The target is a response regulator from Pedobacter, possibly a single domain of it.

Target sequence: MKPKIFILEDDESIRDLYPYILGEENYDMSTFSCAKDFKKKIREIPQMYILDVMLPDGNGLDIYKELQENPATANVPVLIMSAHEDPVYVRKQFPGVSFLAKPFDIVNLIDSVAKNIRLAGA

Starting binder sequence: MRERERRLALRLIAILELLQDKNEESPEVVREIAKLRRMVMETIEAPPEEQKAMMQKVIDNMKEVKKLVKPKSKKAAQQIIVFMEEIRERL

Modelled complex:
């Protein structure tokens, strides 16, 4: 069974790239365009989250905080994607979180996802 | 071309096809993306010492295509350019 990944990205053109970047043969990906739609699926627990910080109806860092506060999702790996956030600040507020700046290095994204999924399954 | 870079280049071709489909209403964009896809295929088959320079030509042409895609596609076009640059650096 393929690992499930939830991806929260508001830009349709970038959101459509994820299946080709990560490979549908490797992962079962569900994408969401806004925080509201993502929260409708909050009870489904994937093997990894990828969260854009800037959302039309919220902030991905607030969602990450909610995931950490819920025991059901607290240990699920999260990758934070941001155009504007200082990586040092994000890591200080959320130690151990994976972070990639946008526009992102696609090879680093592929490798980060594979690493996080492997570590979570250990 | 090494196998990892070949697989990345094949993903790039699929991503360019997606961009083409999203801009199908513009015959100009469709023609230019079809040209880019052929250039990437040619790069895959070329002698290794030529591949980096050929990929640079792909990048230069993609930067012009970015100017032509519809507004909704601009971020994807930029992300594709970054991907092309990553592949070039590996060649």
């Amino acid at each position: 069974m393929k690992p499930k990944i939830f991806i929260l990205e508001d830009d349709e053109s970038i959101r459509d790239l994820y299946p080709y970047i990560l490979g549908e043969e490797n992962y079962d990906m569900s994408t969401f365009s806004c925080a509201k739609d993502f929260k409708k699926k909050i009870r489904e627990i994937p093997q990894m989250y990828i969260l854009d910080v800037m959302l039309p109806d919220g902030n991905g860092l607030d969602i990450y905080k909610e995931l950490q506060e819920n025991p059901a999702t607290a240990n699920v790996p999260v990758l934070i994607m941001s155009a504007h956030e200082d990586p040092v600040y994000v890591r200080k507020q959320f130690p151990g979180v994976s972070f990639l700046a946008k526009p992102f290095d696609i090879v680093n994204l592929i490798d980060s996802v594979a690493k996080n999924i492997r570590l979570a399954g250990a | 071309m090494r196998e990892r870079e070949r697989r990345l280049a094949l993903r790039l071709i699929a991503i360019l096809e997606l961009l083409q489909d999203k801009n199908e209403e513009s015959p100009e964009v469709v023609r230019e993306i079809a040209k880019l896809r052929r250039m990437v295929m040619e790069t895959i088959e070329a002698p290794p010492e030529e591949q980096k320079a050929m990929m640079q030509k792909v990048i230069d042409n993609m930067k012009e295509v970015k100017k032509l895609v519809k507004p909704k596609s601009k971020k994807a076009a930029q992300q594709i350019i970054v991907f092309m640059e990553e592949i070039r650096e590996r060649l």

All structures and effects described here are computational predictions, assessed at the binding interface rather than measured.

The first candidate puts glutamate in place of Ala14, in helix 1 of the binder, and predicted affinity is higher than for the starting design. Both side chains rest against the target's Tyr20. The longer glutamate may cover more of the aromatic ring, although it finds no new partner. This candidate becomes the reference, the design on which further substitutions are made and against which they are judged.

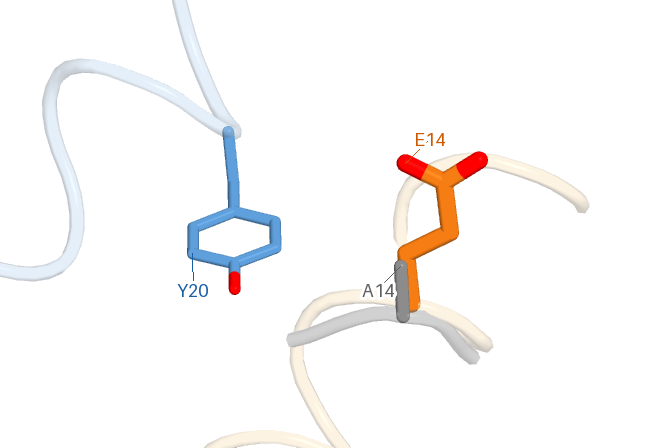
Glutamate (orange) in place of the binder's Ala14 (gray), with the target's Tyr20 in blue. Only one of the repeated predictions is pictured each time, with dashes for its possible hydrogen bonds; some don't hold up in repeat predictions, and the text doesn't count them.

In binder helix 4, glutamine in place of Glu86 leaves predicted binding unchanged. Glu86 hydrogen-bonds to the backbone of the target's Ile106 but lies near another negative charge, the target's Asp105. Neutral glutamine removes that repulsion and bonds to Asp105 instead of Ile106, so gain and loss may cancel. The reference keeps Glu86.

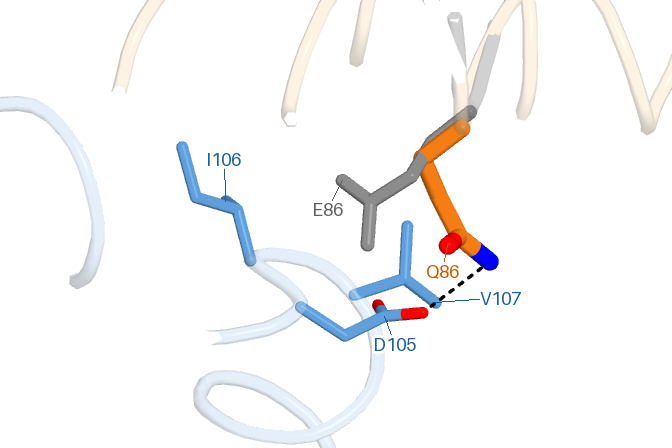
Glutamine in place of Glu86, with target residues Asp105, Ile106 and Val107.

Serine in place of Glu86 is predicted to be harmless, though no better. It also hydrogen-bonds to the target's Asp105 and gives up contact with Ile106, while the binder's Lys22 loses its salt bridge to the target's Glu12. A long side chain seems unnecessary at position 86. Serine is not carried forward.

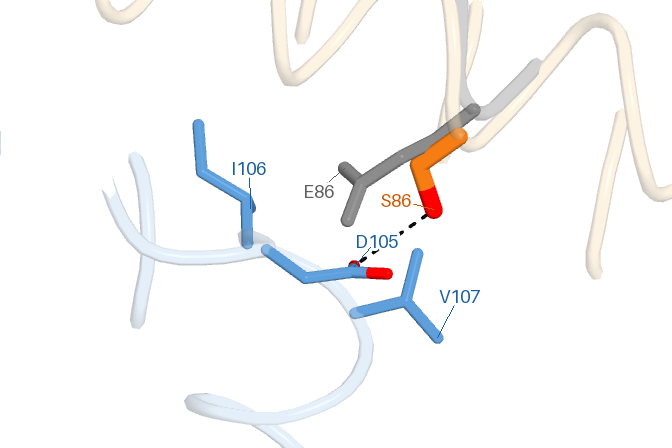
Serine in place of Glu86, beside the target's Asp105, Ile106 and Val107.

With lysine in place of Leu18, in binder helix 1, predicted affinity is much lower. Leucine lies against the target's Asp16 and Tyr20, and lysine keeps both neighbours without forming a salt bridge to the aspartate. The likely cost is a charge partly shielded from water with nothing to compensate it. Leu18 stays.

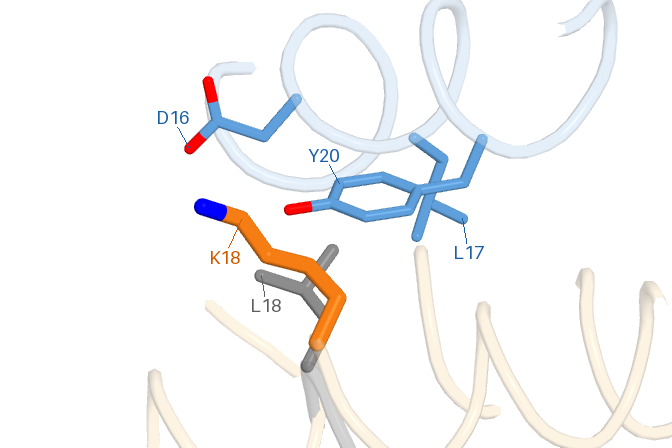
Lysine in place of Leu18, with the target's Asp16, Leu17 and Tyr20.

Glutamine in place of Ser73, in binder helix 4, is predicted to be helpful. Either residue only grazes the target's Ser13, and the salt bridge from the binder's Lys22 to the target's Glu12 disappears, so the contacts do not explain the gain. The candidate becomes the reference, carrying both Glu14 and Gln73.

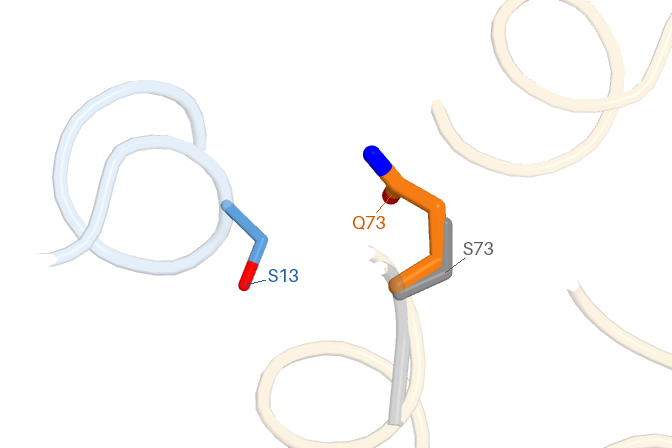
Glutamine in place of Ser73, near the target's Ser13.

The next candidate has glutamate in place of Leu8, in binder helix 1, and predicted binding is reduced. Leucine makes a hydrophobic contact with the target's Val107, whereas glutamate finds no lasting partner on the target. A carboxylate is probably a poor match for the nonpolar valine surface. The reference retains Leu8.

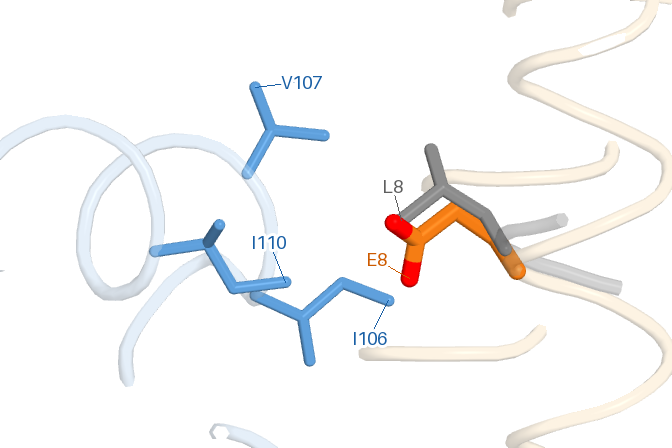
Glutamate in place of Leu8, with target residues Ile106, Val107 and Ile110.

Alanine in place of Arg11, also in binder helix 1, leaves predicted affinity about the same. In the reference, arginine leans on the target's Tyr20 and Ile21, while alanine just reaches Tyr20. That so much side chain can go suggests that arginine contributes little overall. The substitution is not kept.

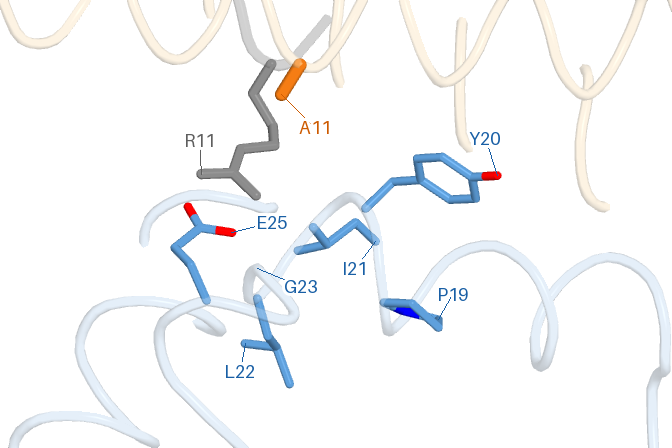
Alanine in place of Arg11, with the target's Tyr20, Ile21 and nearby residues.

Glutamine in place of Glu86, now on the reference containing Gln73, is again predicted to be harmless. This time it keeps the hydrogen bond to the backbone of the target's Ile106 and still touches Asp105. Removing the charge brings no benefit even with that bond intact, which suggests that the repulsion is minor. Glu86 remains.

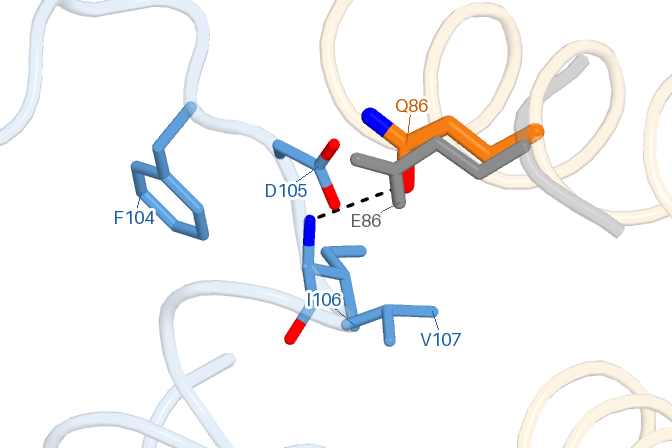
Glutamine in place of Glu86, with the target's Phe104, Asp105, Ile106 and Val107.

With isoleucine in place of Val82, in binder helix 4, predicted binding is unchanged. Both branched, nonpolar side chains sit against Pro103 in a target loop, and the extra carbon reaches no new partner. Valine appears sufficient for this contact and stays in the reference.

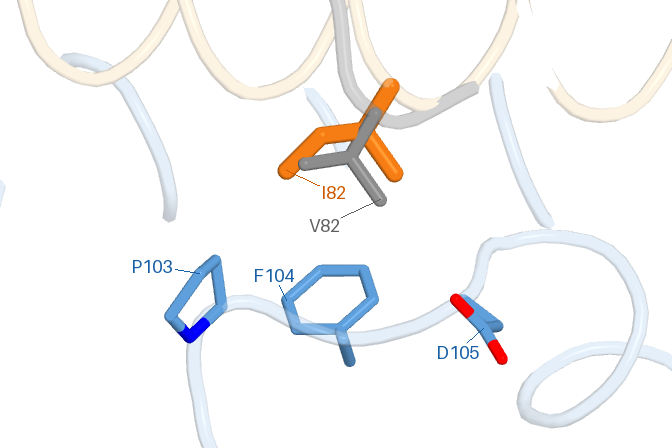
Isoleucine in place of Val82, beside the target's Pro103, Phe104 and Asp105.

Tryptophan in place of Glu86 is predicted to be very harmful. It hydrogen-bonds to the target's Asp105 and touches Val107, losing the backbone bond to Ile106, but serine loses that bond without penalty. More telling may be the contacts lost elsewhere: binder Ala76 with target Ser13 (a backbone hydrogen bond), binder Gln79 with target Ile14, and binder Arg90 with target Val107. The bulky ring plausibly disturbs how helix 4 sits along the target, and it is not adopted.

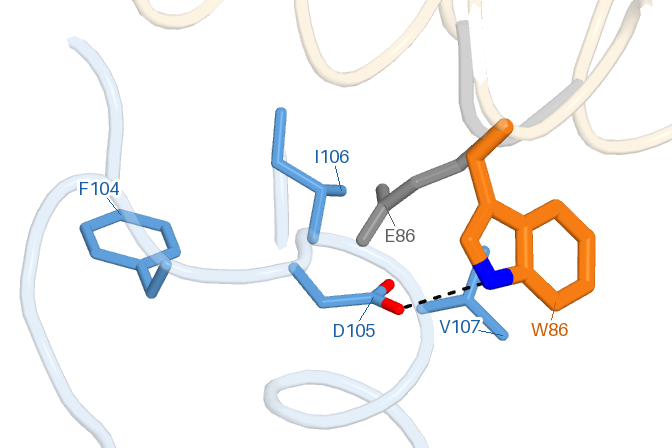
Tryptophan in place of Glu86, with target residues Phe104 through Val107.

Valine in place of Gln79, in binder helix 4, lowers predicted affinity. Glutamine nestles among the target's Ile14, Leu17, Pro103, Phe104 and Ile106 and hydrogen-bonds to the Phe104 backbone. Valine keeps most of these neighbours but loses Pro103 and has no side-chain group to make the bond. Even in hydrophobic surroundings, a polar group can apparently be worth having if it pairs with the backbone. Gln79 is retained.

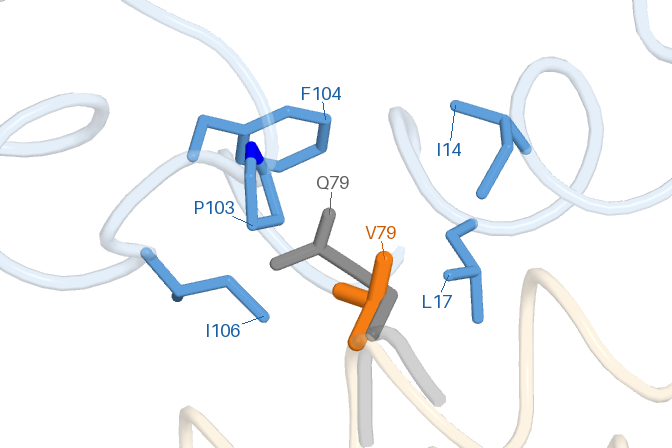
Valine in place of Gln79, among the target's Ile14, Leu17, Pro103, Phe104 and Ile106.

Aspartate in place of Glu86 makes no real difference to predicted binding. The shorter acid still lies near the target's Asp105 and still bonds to the Ile106 backbone. The binder's Leu8 loses contact with the target's Val107 at no evident cost, hinting that the earlier penalty at position 8 owes something to the added charge. The reference stays as it is.

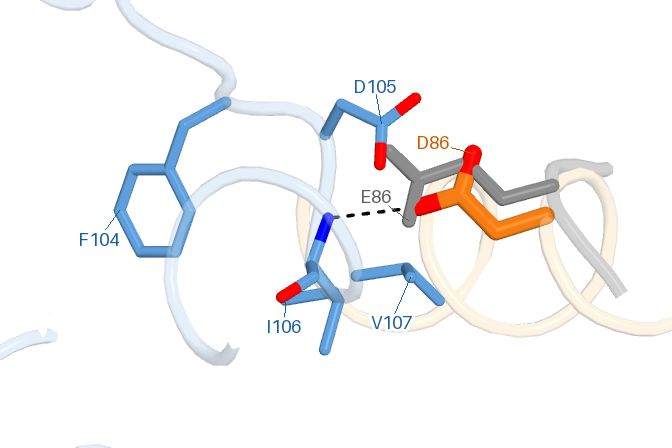
Aspartate in place of Glu86, with target residues Phe104 through Val107.

When the binder has leucine in place of Lys22, in helix 1, predicted binding is sharply reduced. Lysine forms a salt bridge with the target's Asp16, which the uncharged leucine scarcely reaches. Losing this charge pair is the likely cause, in contrast to the apparently dispensable bridge to the target's Glu12. Lys22 is kept.

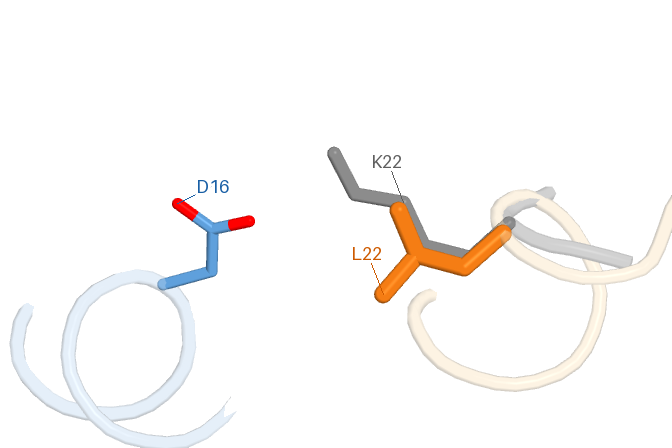
Leucine in place of Lys22, near the target's Asp16.

Isoleucine in place of Arg11 improves predicted binding. It only brushes the target's Tyr20, Ile21 and Ile110, where arginine lay more firmly against Tyr20 and Ile21. Elsewhere, however, the binder's Glu14 regains a contact with the target's Tyr20 that had lapsed, binder Ile15 meets target Leu17, and binder Glu86 meets target Val107. Since alanine brings no gain, removing arginine is not enough; a medium-sized hydrophobic side chain may help the surrounding residues settle. Ile11 joins Glu14 and Gln73 in the reference.

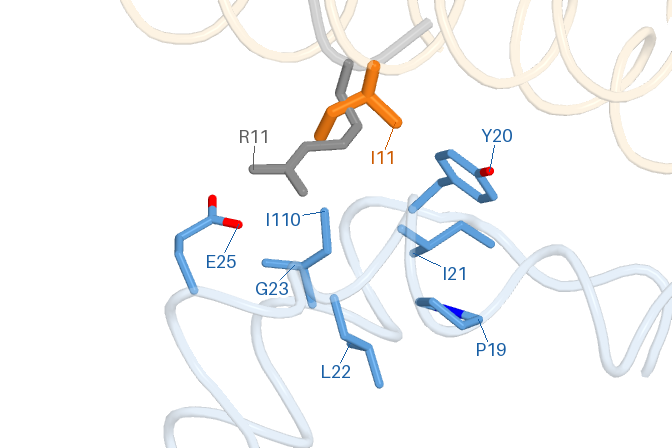
Isoleucine in place of Arg11, with target residues including Tyr20, Ile21 and Ile110.

Arginine in place of Lys75, in binder helix 4, is predicted to be harmless. Each forms a salt bridge with the target's Asp11 and lies alongside its Ile14. A positive charge on a long, flexible stem seems to serve in either form, and the reference keeps lysine.

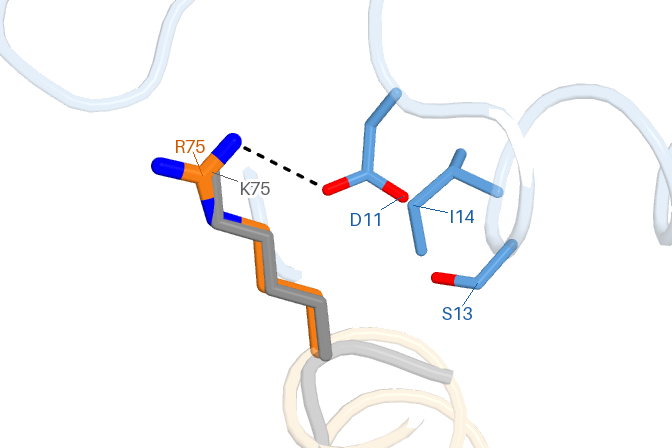
Arginine in place of Lys75, with the target's Asp11, Ser13 and Ile14.

With phenylalanine in place of Ile15, in binder helix 1, predicted affinity is far lower. Isoleucine fits against the target's Leu17 and Tyr20, and phenylalanine keeps these while also reaching Ile21 and Ile106. The contacts alone do not explain the drop, though the rigid ring may crowd a space that isoleucine already fills. Ile15 stays.

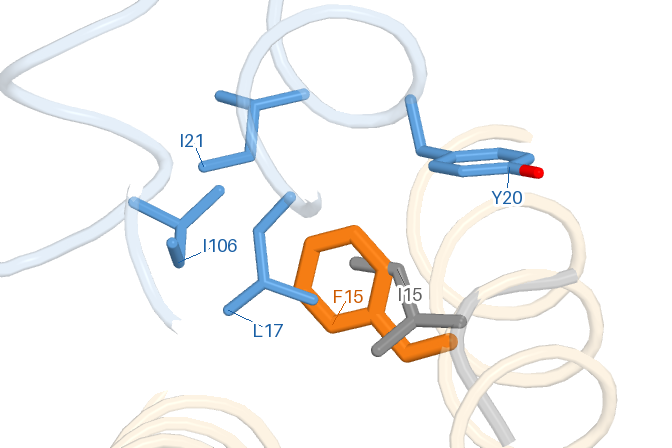
Phenylalanine in place of Ile15, among the target's Leu17, Tyr20, Ile21 and Ile106.

The best design overall has isoleucine in place of Arg11, glutamate in place of Ala14 and glutamine in place of Ser73. Its predicted binding is greatly improved over the start, and its interface is modelled with confidence.

Final binder sequence: MRERERRLALILIEILELLQDKNEESPEVVREIAKLRRMVMETIEAPPEEQKAMMQKVIDNMKEVKKLVKPKQKKAAQQIIVFMEEIRERL

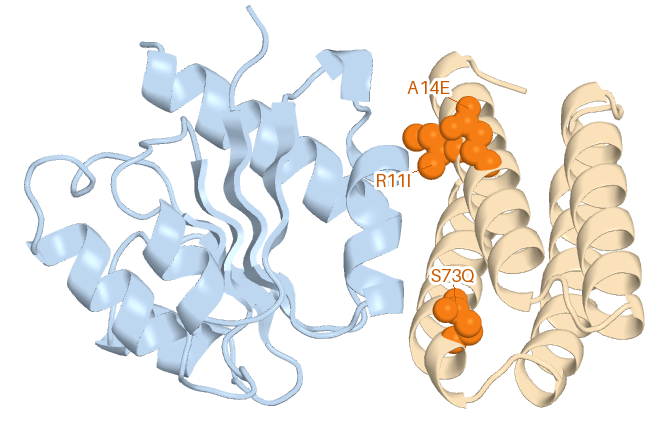
The final complex, with the target in pale blue, the binder in pale orange and the substituted side chains Ile11, Glu14 and Gln73 as orange spheres.

Against this target, the predictions favor a binder whose helices 1 and 4 cover a largely hydrophobic surface and pair positive charges with the acids around it. On helix 1, they favor medium-sized nonpolar side chains: Leu8 by the target's Val107, and Ile11, Ile15 and Leu18 around its Tyr20. Glutamate is preferred to alanine at binder position 14, and Lys22 supplies the charge opposite the target's Asp16. The binder's Arg4 pairs with the target's Asp111, though its importance is untested.

On helix 4, the predictions favor lysine or arginine at position 75 for the target's Asp11, glutamine at 79 for its Phe104 backbone, and valine or isoleucine at 82 for its Pro103. Glutamine is preferred to serine at 73 for reasons that remain unclear, and position 86 accepts glutamate, aspartate, glutamine or serine. The binder's Ala76, Phe83 and Arg90 also touch the target but are not varied. The changes to avoid, as modelled, are charges in place of the leucines at 8 and 18, nonpolar replacements for Lys22 and Gln79, and large aromatic rings at 15 and 86.